Reshaping a minibinder against a legume phytocyanin domain

The surface that the binder covers on this target, a phytocyanin domain-containing protein from Fabaceae, is built mainly from two helical stretches and their adjoining loops. Each stretch presents aromatic and branched hydrophobic side chains, with polar and charged residues nearby.

Target sequence: MDATRILAQGVFVFLVITYVGAEREPRTILVGDSQGWQAGTNYTQWAIQNSPFHINDTLVFKYPGNSTTLAQSVYLLPNQWSYITCEFRGAKLLGNATEGDGEGFKVELNQLTPYYFASAEGNFYDCIAGLSKFIAVPSTSSGSS

Starting sequence of the 63-residue minibinder: DFFFLEEMLEAFIDFVEKHPNDSSEELEKYLREKFPDQKVISDEEFERILERYVAAFEAFKKR

Backbone model:
Amino acid sequence: MDATRILAQGVFVFLVITYVGAEREPRTILVGDSQGWQAGTNYTQWAIQNSPFHINDTLVFKYPGNSTTLAQSVYLLPNQWSYITCEFRGAKLLGNATEGDGEGFKVELNQLTPYYFASAEGNFYDCIAGLSKFIAVPSTSSGSS
Amino acid sequence: DFFFLEEMLEAFIDFVEKHPNDSSEELEKYLREKFPDQKVISDEEFERILERYVAAFEAFKKR
Repeated sequence: MDATRILAQGVFVFLVITYVGAEREPRTILVGDSQGWQAGTNYTQWAIQNSPFHINDTLVFKYPGNSTTLAQSVYLLPNQWSYITCEFRGAKLLGNATEGDGEGFKVELNQLTPYYFASAEGNFYDCIAGLSKFIAVPSTSSGSS
Repeated sequence: DFFFLEEMLEAFIDFVEKHPNDSSEELEKYLREKFPDQKVISDEEFERILERYVAAFEAFKKR
């Protein structure tokens, strides 16, 4: 991982925020597609490919619930600073390490604010260097009105 | 402030990639030498970031 990739995440966040798609029905979106929620996947690229996100879209996080080496969690970080530094003080635990099995752990995007998702596993290594994090910025579906 | 934080993260990742078997004491020394008299963030926040990176490096080595 290098500084260019880290800086590119910041640039892509701004591009996603300004992107406005056509009115669409709410989607159920598998985070990381077939790769699921794990360390080492390029979630920034995944998020760009699945943008724009909209209010009432549902994100599905699939991860093994019974492996310490593949364990993940789903946290909502409070701001961009915490997202960059992988600071989990002030974060909200949405899905613990056991909730990703089966149909996966679901999060509905019901706020018009950036969502900073991250995994705290590996004593934060998965967030810091494993890059198990991404930003979703939902827009209103009502832009059609 | 974001550029400083991104520089610290880059330095951490570079160290882990090039020195995966070194001790966490060597990681902490490396980061303190690379950022010796920074004034961009508080000393408390700098120490907290170092603690997280050391803990993350220890977890990485256990895998």

One part of the site centers on target Trp81, Ile84 and Thr85. It meets Phe2 and Leu5 from the binder's first helix, Ile41 from a loop and Glu45 from the third helix. The other part centers on target Tyr125, Ile128 and Ala129, and meets Leu9, Phe12 and Ile13 from the binder's first helix and Tyr53, Ala56 and Phe60 from the third. Binder Arg52 and Arg63 form salt bridges with target Glu87 and Asp126, respectively.

Each variant is made from the best design so far, called the template, and compared with it. Mutations always refer to the binder. All structures are modeled, and the effects on binding are estimates that no experiment has tested.

1. E6L/E10I reduces predicted binding. In the starting design, these glutamates of the first helix lie against Leu7 and Ala3 near the target's N-terminus. Hydrophobic replacements might seem a natural match for such partners, but the variant cannot be placed reliably on the target, so there are no new contacts to explain the loss. The starting design remains the template.

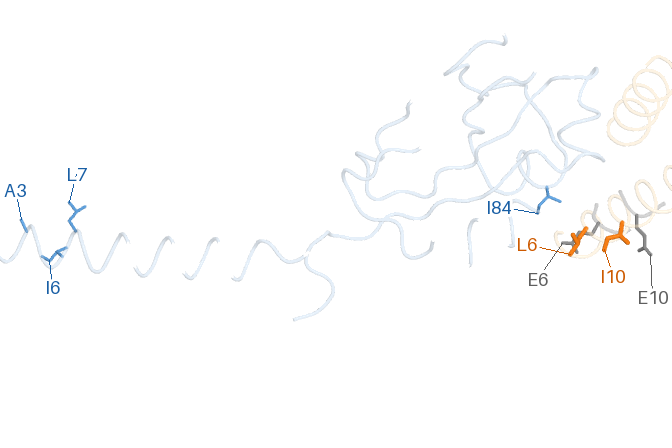
E6L/E10I beside target Ala3, Ile6, Leu7 and Ile84, with old side chains in gray, new ones in orange and target residues in blue. These views use one predicted model apiece and draw its polar contacts as dashes; some don't hold up in repeat predictions, and the text doesn't count them.

2. F2I/L9T/V54G comes out behind in the prediction. Binder Phe2 normally covers target Gln80, Trp81 and Ile84, binder Leu9 meets target Ile128, and binder Val54 has no lasting target contact. The mutations shrink two hydrophobic interface residues and put glycine, a poor helix former, into the third helix. Any of these could contribute, and the variant's binding position is too uncertain to say more.

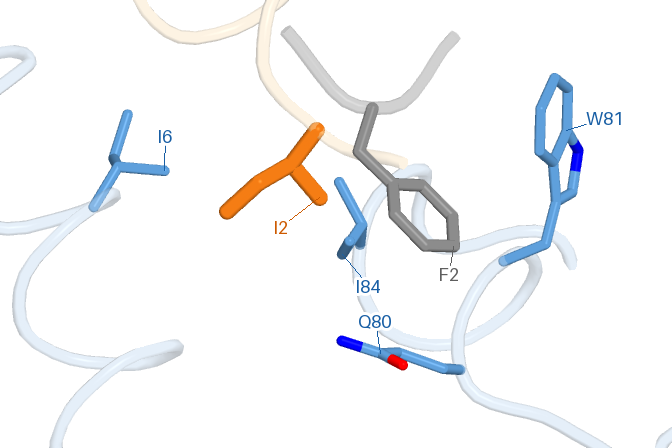
F2I with the variant laid onto the earlier design's pose, near target Ile6, Gln80, Trp81 and Ile84.

3. With L5F/E17L, predicted binding is reduced. Binder Leu5 rests on target Trp81 and Thr85, whereas Glu17, farther along the binder's first helix, makes no consistent contact. No dependable arrangement emerges for the new complex. A rigid phenyl ring may be too bulky at position 5, although exchanging a charge for leucine at position 17 could carry its own cost.

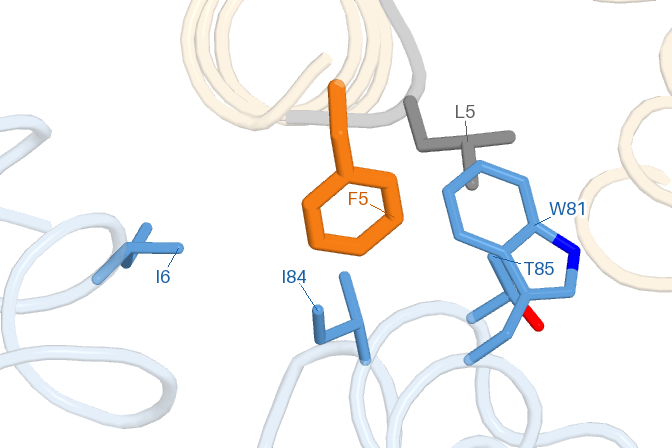
L5F among target Ile6, Trp81, Ile84 and Thr85.

4. L5V/E10L/A55L greatly improves predicted binding. Although smaller than leucine, binder Val5 keeps the contacts with target Trp81 and Thr85 and adds Ile84. Binder Leu10 gives up the contact that glutamate had with target Ala3. On the third helix, where Ala55 only grazed target Asn123, Leu55 makes a backbone hydrogen bond to it. Elsewhere, binder Phe12 gains target Tyr125 and binder Ala59 gains target Asn123. These scattered gains suggest that the binder settles more snugly as a whole, but this variant cannot assign the credit to one mutation. All three enter the template.

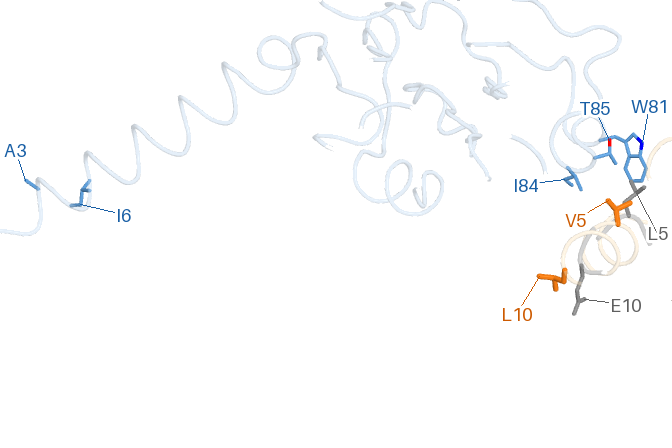
L5V and E10L with target Ala3, Ile6, Trp81, Ile84 and Thr85.

5. F2L/V5L/I13L falls far behind the new template in the prediction. Binder Leu2 retains target Ile84 but loses Gln80 and Trp81, which the phenylalanine also covered. Leu5 has the same partners as Val5, and Leu13 rests against target Ala129, which isoleucine scarcely reached. Lost aromatic packing at position 2 is the most visible likely cause, though extra bulk at position 5 may matter too.

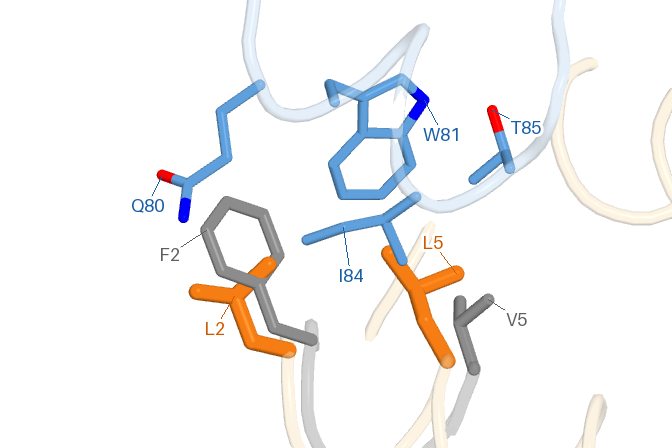
V5L and F2L next to target Gln80, Trp81, Ile84 and Thr85.

6. Predicted binding is sharply reduced by F2M/F12I. In the template, binder Phe2 covers the patch around target Trp81, while binder Phe12 spans target Tyr125, Ile128 and Ala129. The variant thus removes an aromatic ring from each part of the site, and it finds no well-defined position on the target. Flexible methionine and compact isoleucine may be poor substitutes for broad, flat rings, though their separate effects are unknown.

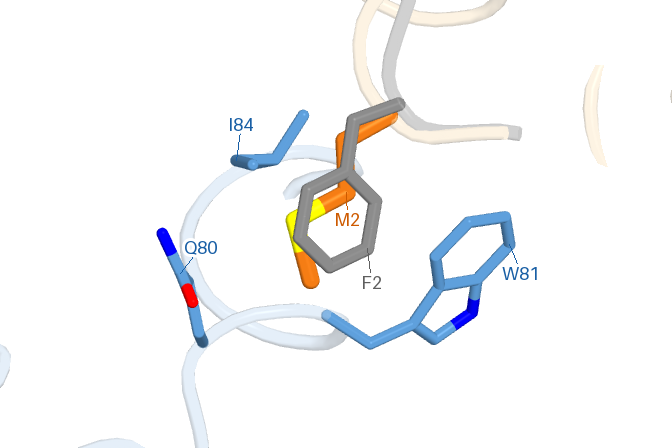
F2M alongside target Gln80, Trp81 and Ile84.

7. V5M/R63N strongly reduces predicted binding. Methionine puts a longer chain where binder Val5 fits against target Trp81, Ile84 and Thr85. At the binder's C-terminus, short, neutral asparagine cannot reproduce the salt bridge from Arg63 to target Asp126. Both are plausible costs, but the modeled complex is too uncertain to show what either new residue does.

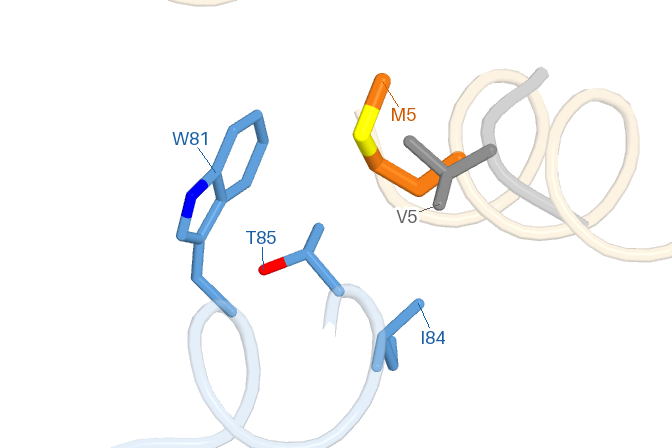
V5M with target Trp81, Ile84 and Thr85.

8. The single mutation Y53I comes out behind in the prediction. Tyr53, on the binder's third helix, leans on target Ile128, whereas isoleucine hardly reaches it. A new contact between binder Glu6 and target Ile84 does not make up the difference. Hydrophobic character alone appears insufficient here, perhaps because it takes a large ring to fill the space.

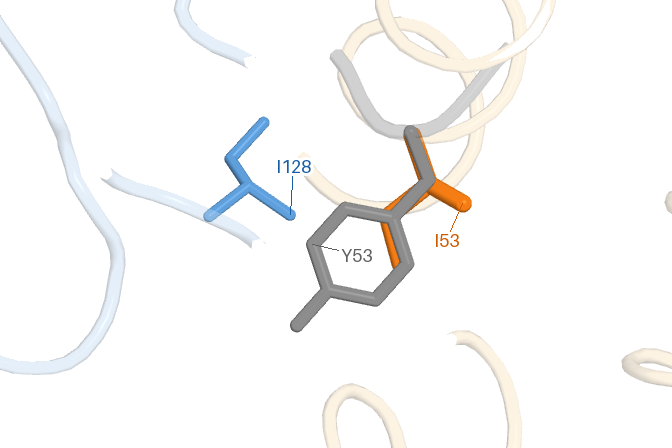
Y53I opposite target Ile128.

9. With Y53H, predicted binding is greatly reduced. Histidine keeps the contact with target Ile128, and binder Arg52 even gains one with target Phe124, so the contacts alone do not explain the result. A smaller, more polar ring may be a poor partner for an aliphatic side chain. Taken with Y53I, this suggests that position 53 needs both reach and a broad nonpolar face. Tyr53 stays.

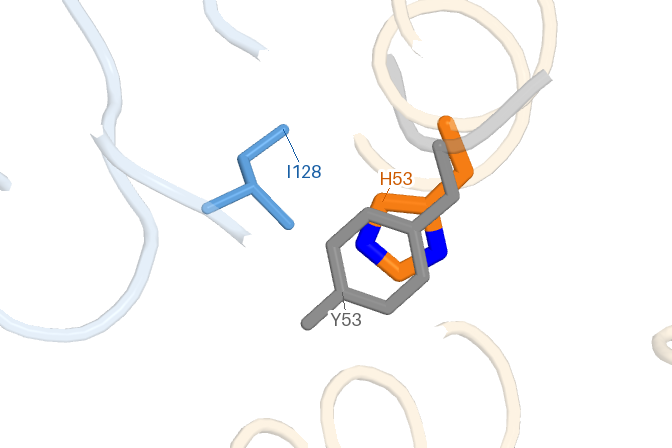
Y53H beside target Ile128.

10. F2Y/F60W/R63K trails the template by a wide margin in the prediction. Each exchange looks conservative, yet each alters an interface residue. Tyrosine adds a hydroxyl near target Trp81 and Ile84, tryptophan enlarges the ring that meets target Tyr125, and lysine replaces the guanidinium group paired with target Asp126. The variant has no reliable placement, leaving open which change is poorly tolerated.

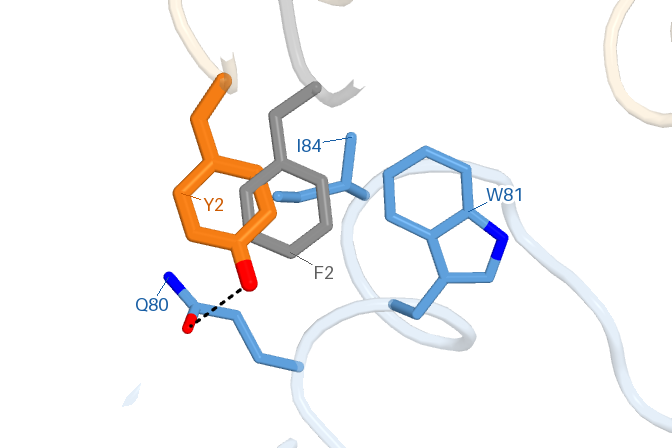
F2Y near target Gln80, Trp81 and Ile84.

11. F60M reduces predicted binding. Near the end of the binder's third helix, methionine still touches target Tyr125 as phenylalanine did, and binder Arg52 picks up target Phe124. With the partner retained, the difference may lie in the quality of the packing: a rigid phenyl ring probably fits the tyrosine better than a flexible chain does. The template keeps Phe60.

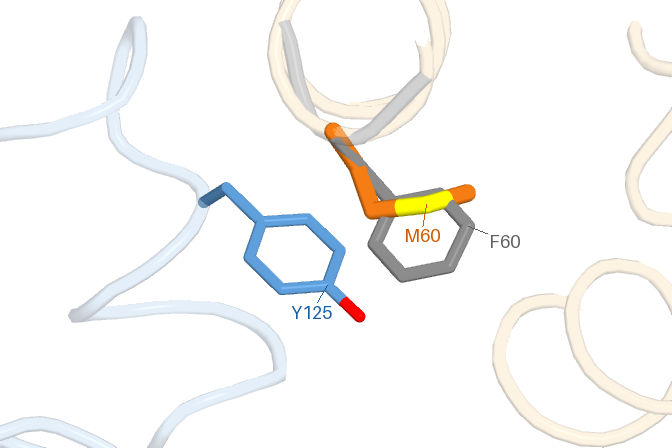
F60M next to target Tyr125.

12. D1Q comes out ahead in the prediction. Both aspartate and glutamine, at the binder's N-terminus, only brush target Trp81, so the contacts offer no clear explanation. One possibility is that a neutral, polar side chain is easier to accommodate than a negative charge at the rim of a hydrophobic patch. Gln1 is carried forward.

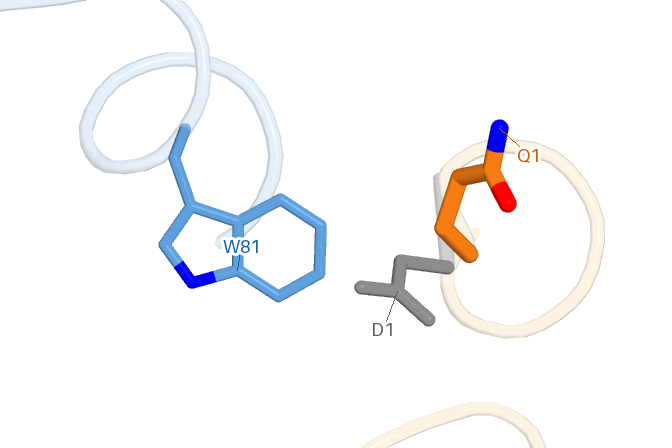
D1Q beside target Trp81.

13. Q1D/V5L/L55A leaves predicted binding much reduced. These reversions restore the starting sequence except for Leu10. Binder Asp1 has no steady partner, Leu5 touches the same target residues as valine, and position 55 only skims target Asn123 in both models of this comparison. Binder Ala59 loses target Asn123, while binder Val16 gains target Tyr125. The reverted residues evidently matter as a group, and Leu10 alone cannot sustain the earlier gains.

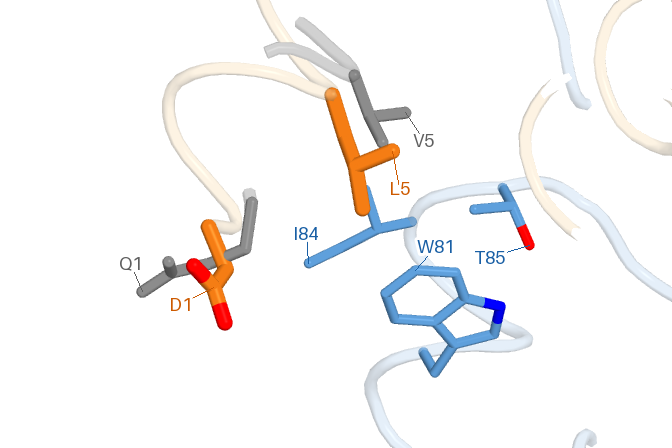
V5L and Q1D with target Trp81, Ile84 and Thr85.

14. Predicted binding is improved by L9I/I13L. These exchanges on the first helix alter branching without changing size. Binder Leu9 sat against target Ile128, whereas Ile9 only lightly touches it and target Ile84. Binder Leu13 turns a marginal contact with target Ala129 into a fuller one. Binder Arg52 also gains target Ile128, although binder Glu45 comes close to the similarly charged target Glu87. The pair may let the helices fit better around the target's Ile128 and Ala129. Since I13L also appeared in variant 5, a variant that falls behind need not rule out each of its mutations. Both changes join the template.

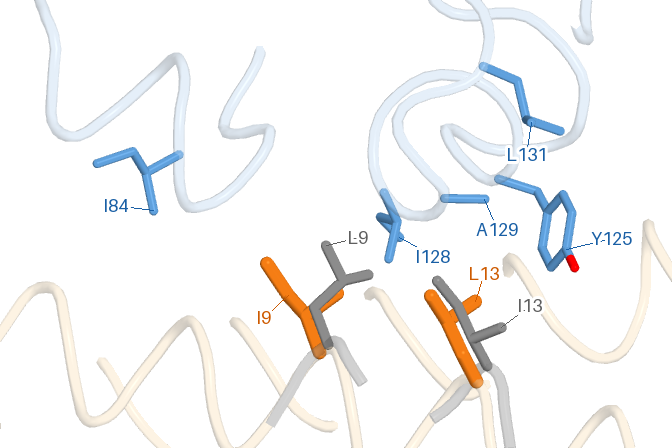
L9I/I13L among target Ile84, Tyr125, Ile128, Ala129 and Leu131.

15. F4L/I41V/L55A comes out far behind in the prediction. Binder position 4 has no regular target contact before or after, Val41 still meets target Trp81 from its loop, and Ala55 keeps both the packing and the backbone hydrogen bond with target Asn123. Elsewhere, binder Arg52 loses target Ile128, and binder Glu45 moves away from target Glu87. These modest shifts do not readily account for so large a loss.

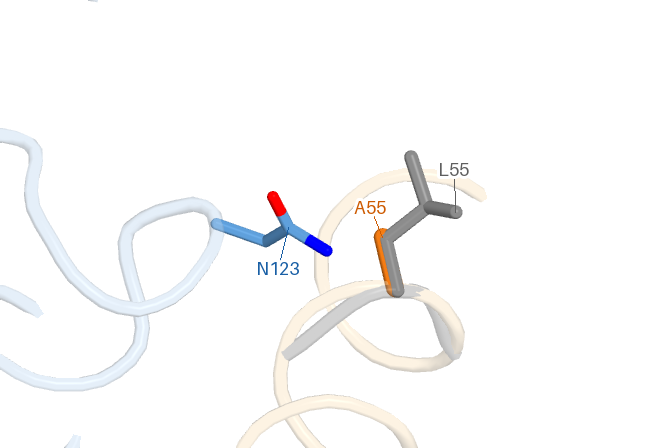
L55A near target Asn123, with the old binder laid onto the new pose.

16. F12W/F60Y greatly reduces predicted binding. Both template phenylalanines lie against target Tyr125, and binder Phe12 also meets target Ile128. The replacements remain aromatic but add bulk and polar groups, and no trustworthy binding position results. As with variant 10, a close fit that favors plain phenyl rings is a reasonable inference, though neither mutation is tested alone.

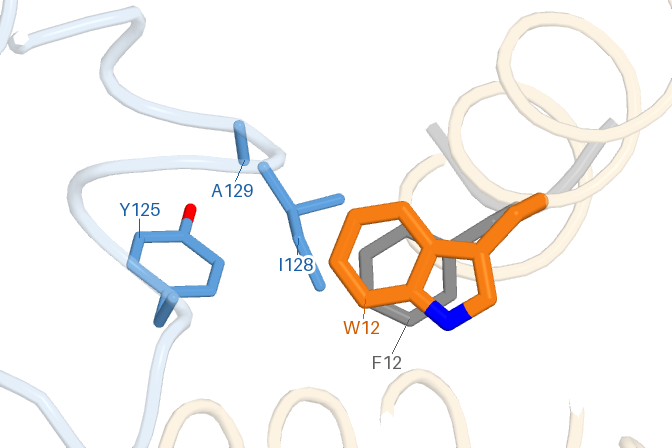
F12W with target Tyr125, Ile128 and Ala129.

17. L55A on its own puts the variant far behind in the prediction. Binder Leu55 packs against target Asn123 and makes a backbone hydrogen bond to it, whereas alanine here makes only glancing contact. Binder Arg52 also loses target Phe124 and Ile128. Alanine can form the same backbone bond, as variant 15 shows, so leucine's value probably lies in bulk that helps seat this part of the third helix. This result isolates Leu55 as important, and its removal could explain much of the loss in variants 13 and 15.

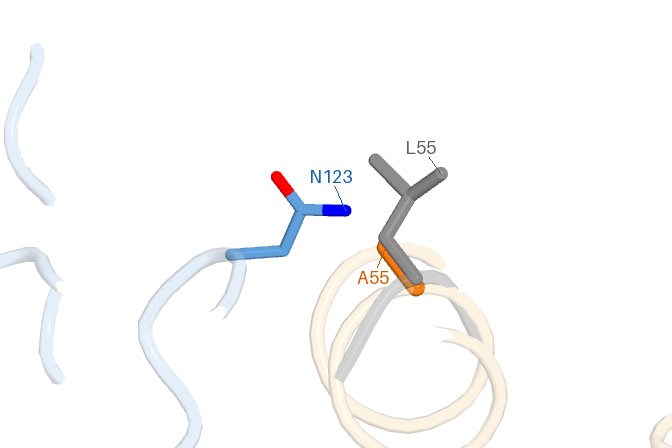
L55A beside target Asn123.

18. With Q1F, predicted binding is strongly reduced. In the current template, binder Gln1 lies against target Trp81, but phenylalanine makes little contact with it. The new ring may simply leave hydrophobic surface exposed at a flexible chain end. Placing one aromatic residue near another does not ensure that they stack, and Gln1 is retained.

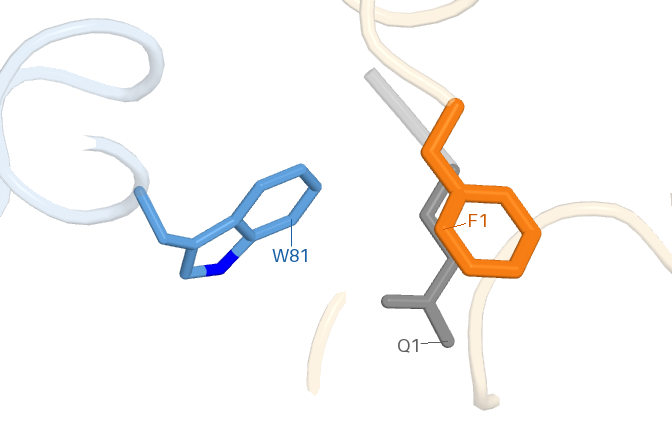
Q1F next to target Trp81.

19. R52Y comes out far behind in the prediction. From the third helix, binder Arg52 forms a salt bridge with target Glu87, donates hydrogen bonds to the backbone of target Thr85 and Cys86, and lies along target Cys86, Glu87, Phe124 and Ile128. Tyrosine hydrogen-bonds to Glu87 and still touches it and Phe124, but loses the charge pairing, the backbone bonds and the remaining packing. Arginine likely suits this spot because its long chain and charged tip link both parts of the site.

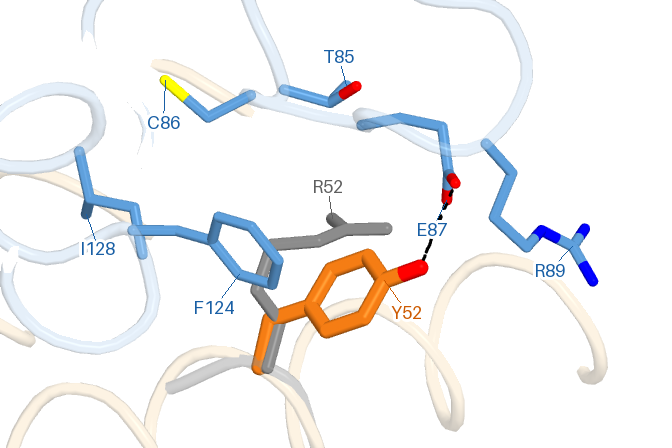
R52Y amid target Thr85, Cys86, Glu87, Arg89, Phe124 and Ile128.

The best design overall is variant 14, which carries D1Q/L5V/L9I/E10L/I13L/A55L relative to the start. Its predicted binding is greatly improved over the starting design, and its interface is modeled with confidence.

Final sequence: QFFFVEEMILAFLDFVEKHPNDSSEELEKYLREKFPDQKVISDEEFERILERYVLAFEAFKKR

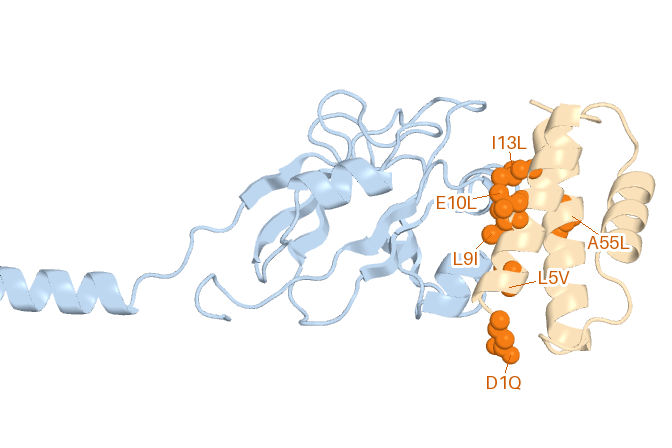
The whole final complex, with the target in pale blue, the binder in pale orange and the side chains that differ from the start as orange spheres.

The predictions favor a binder that covers both hydrophobic patches of this target with closely fitted side chains. Around target Trp81 and Ile84, that means phenylalanine at binder position 2, compact valine at 5 and neutral, polar glutamine at 1, with Ile41 alongside. Around target Tyr125, Ile128 and Ala129, it means phenylalanine at binder positions 12 and 60, tyrosine at 53, and Ile9 paired with Leu13. Between the patches, the models favor binder Arg52 for target Glu87 and the neighboring backbone. At the edge, they favor binder Leu55 against target Asn123, and binder Arg63 keeps its salt bridge to target Asp126.

Single mutations support the preferences at binder positions 1, 52, 53, 55 and 60, while the others rest on combined changes. The predictions argue against replacing the interface rings with smaller, larger or more polar side chains, enlarging position 5, trimming Leu55 to alanine, giving up Arg52, or adding hydrophobic bulk at the rim where it finds little to rest against.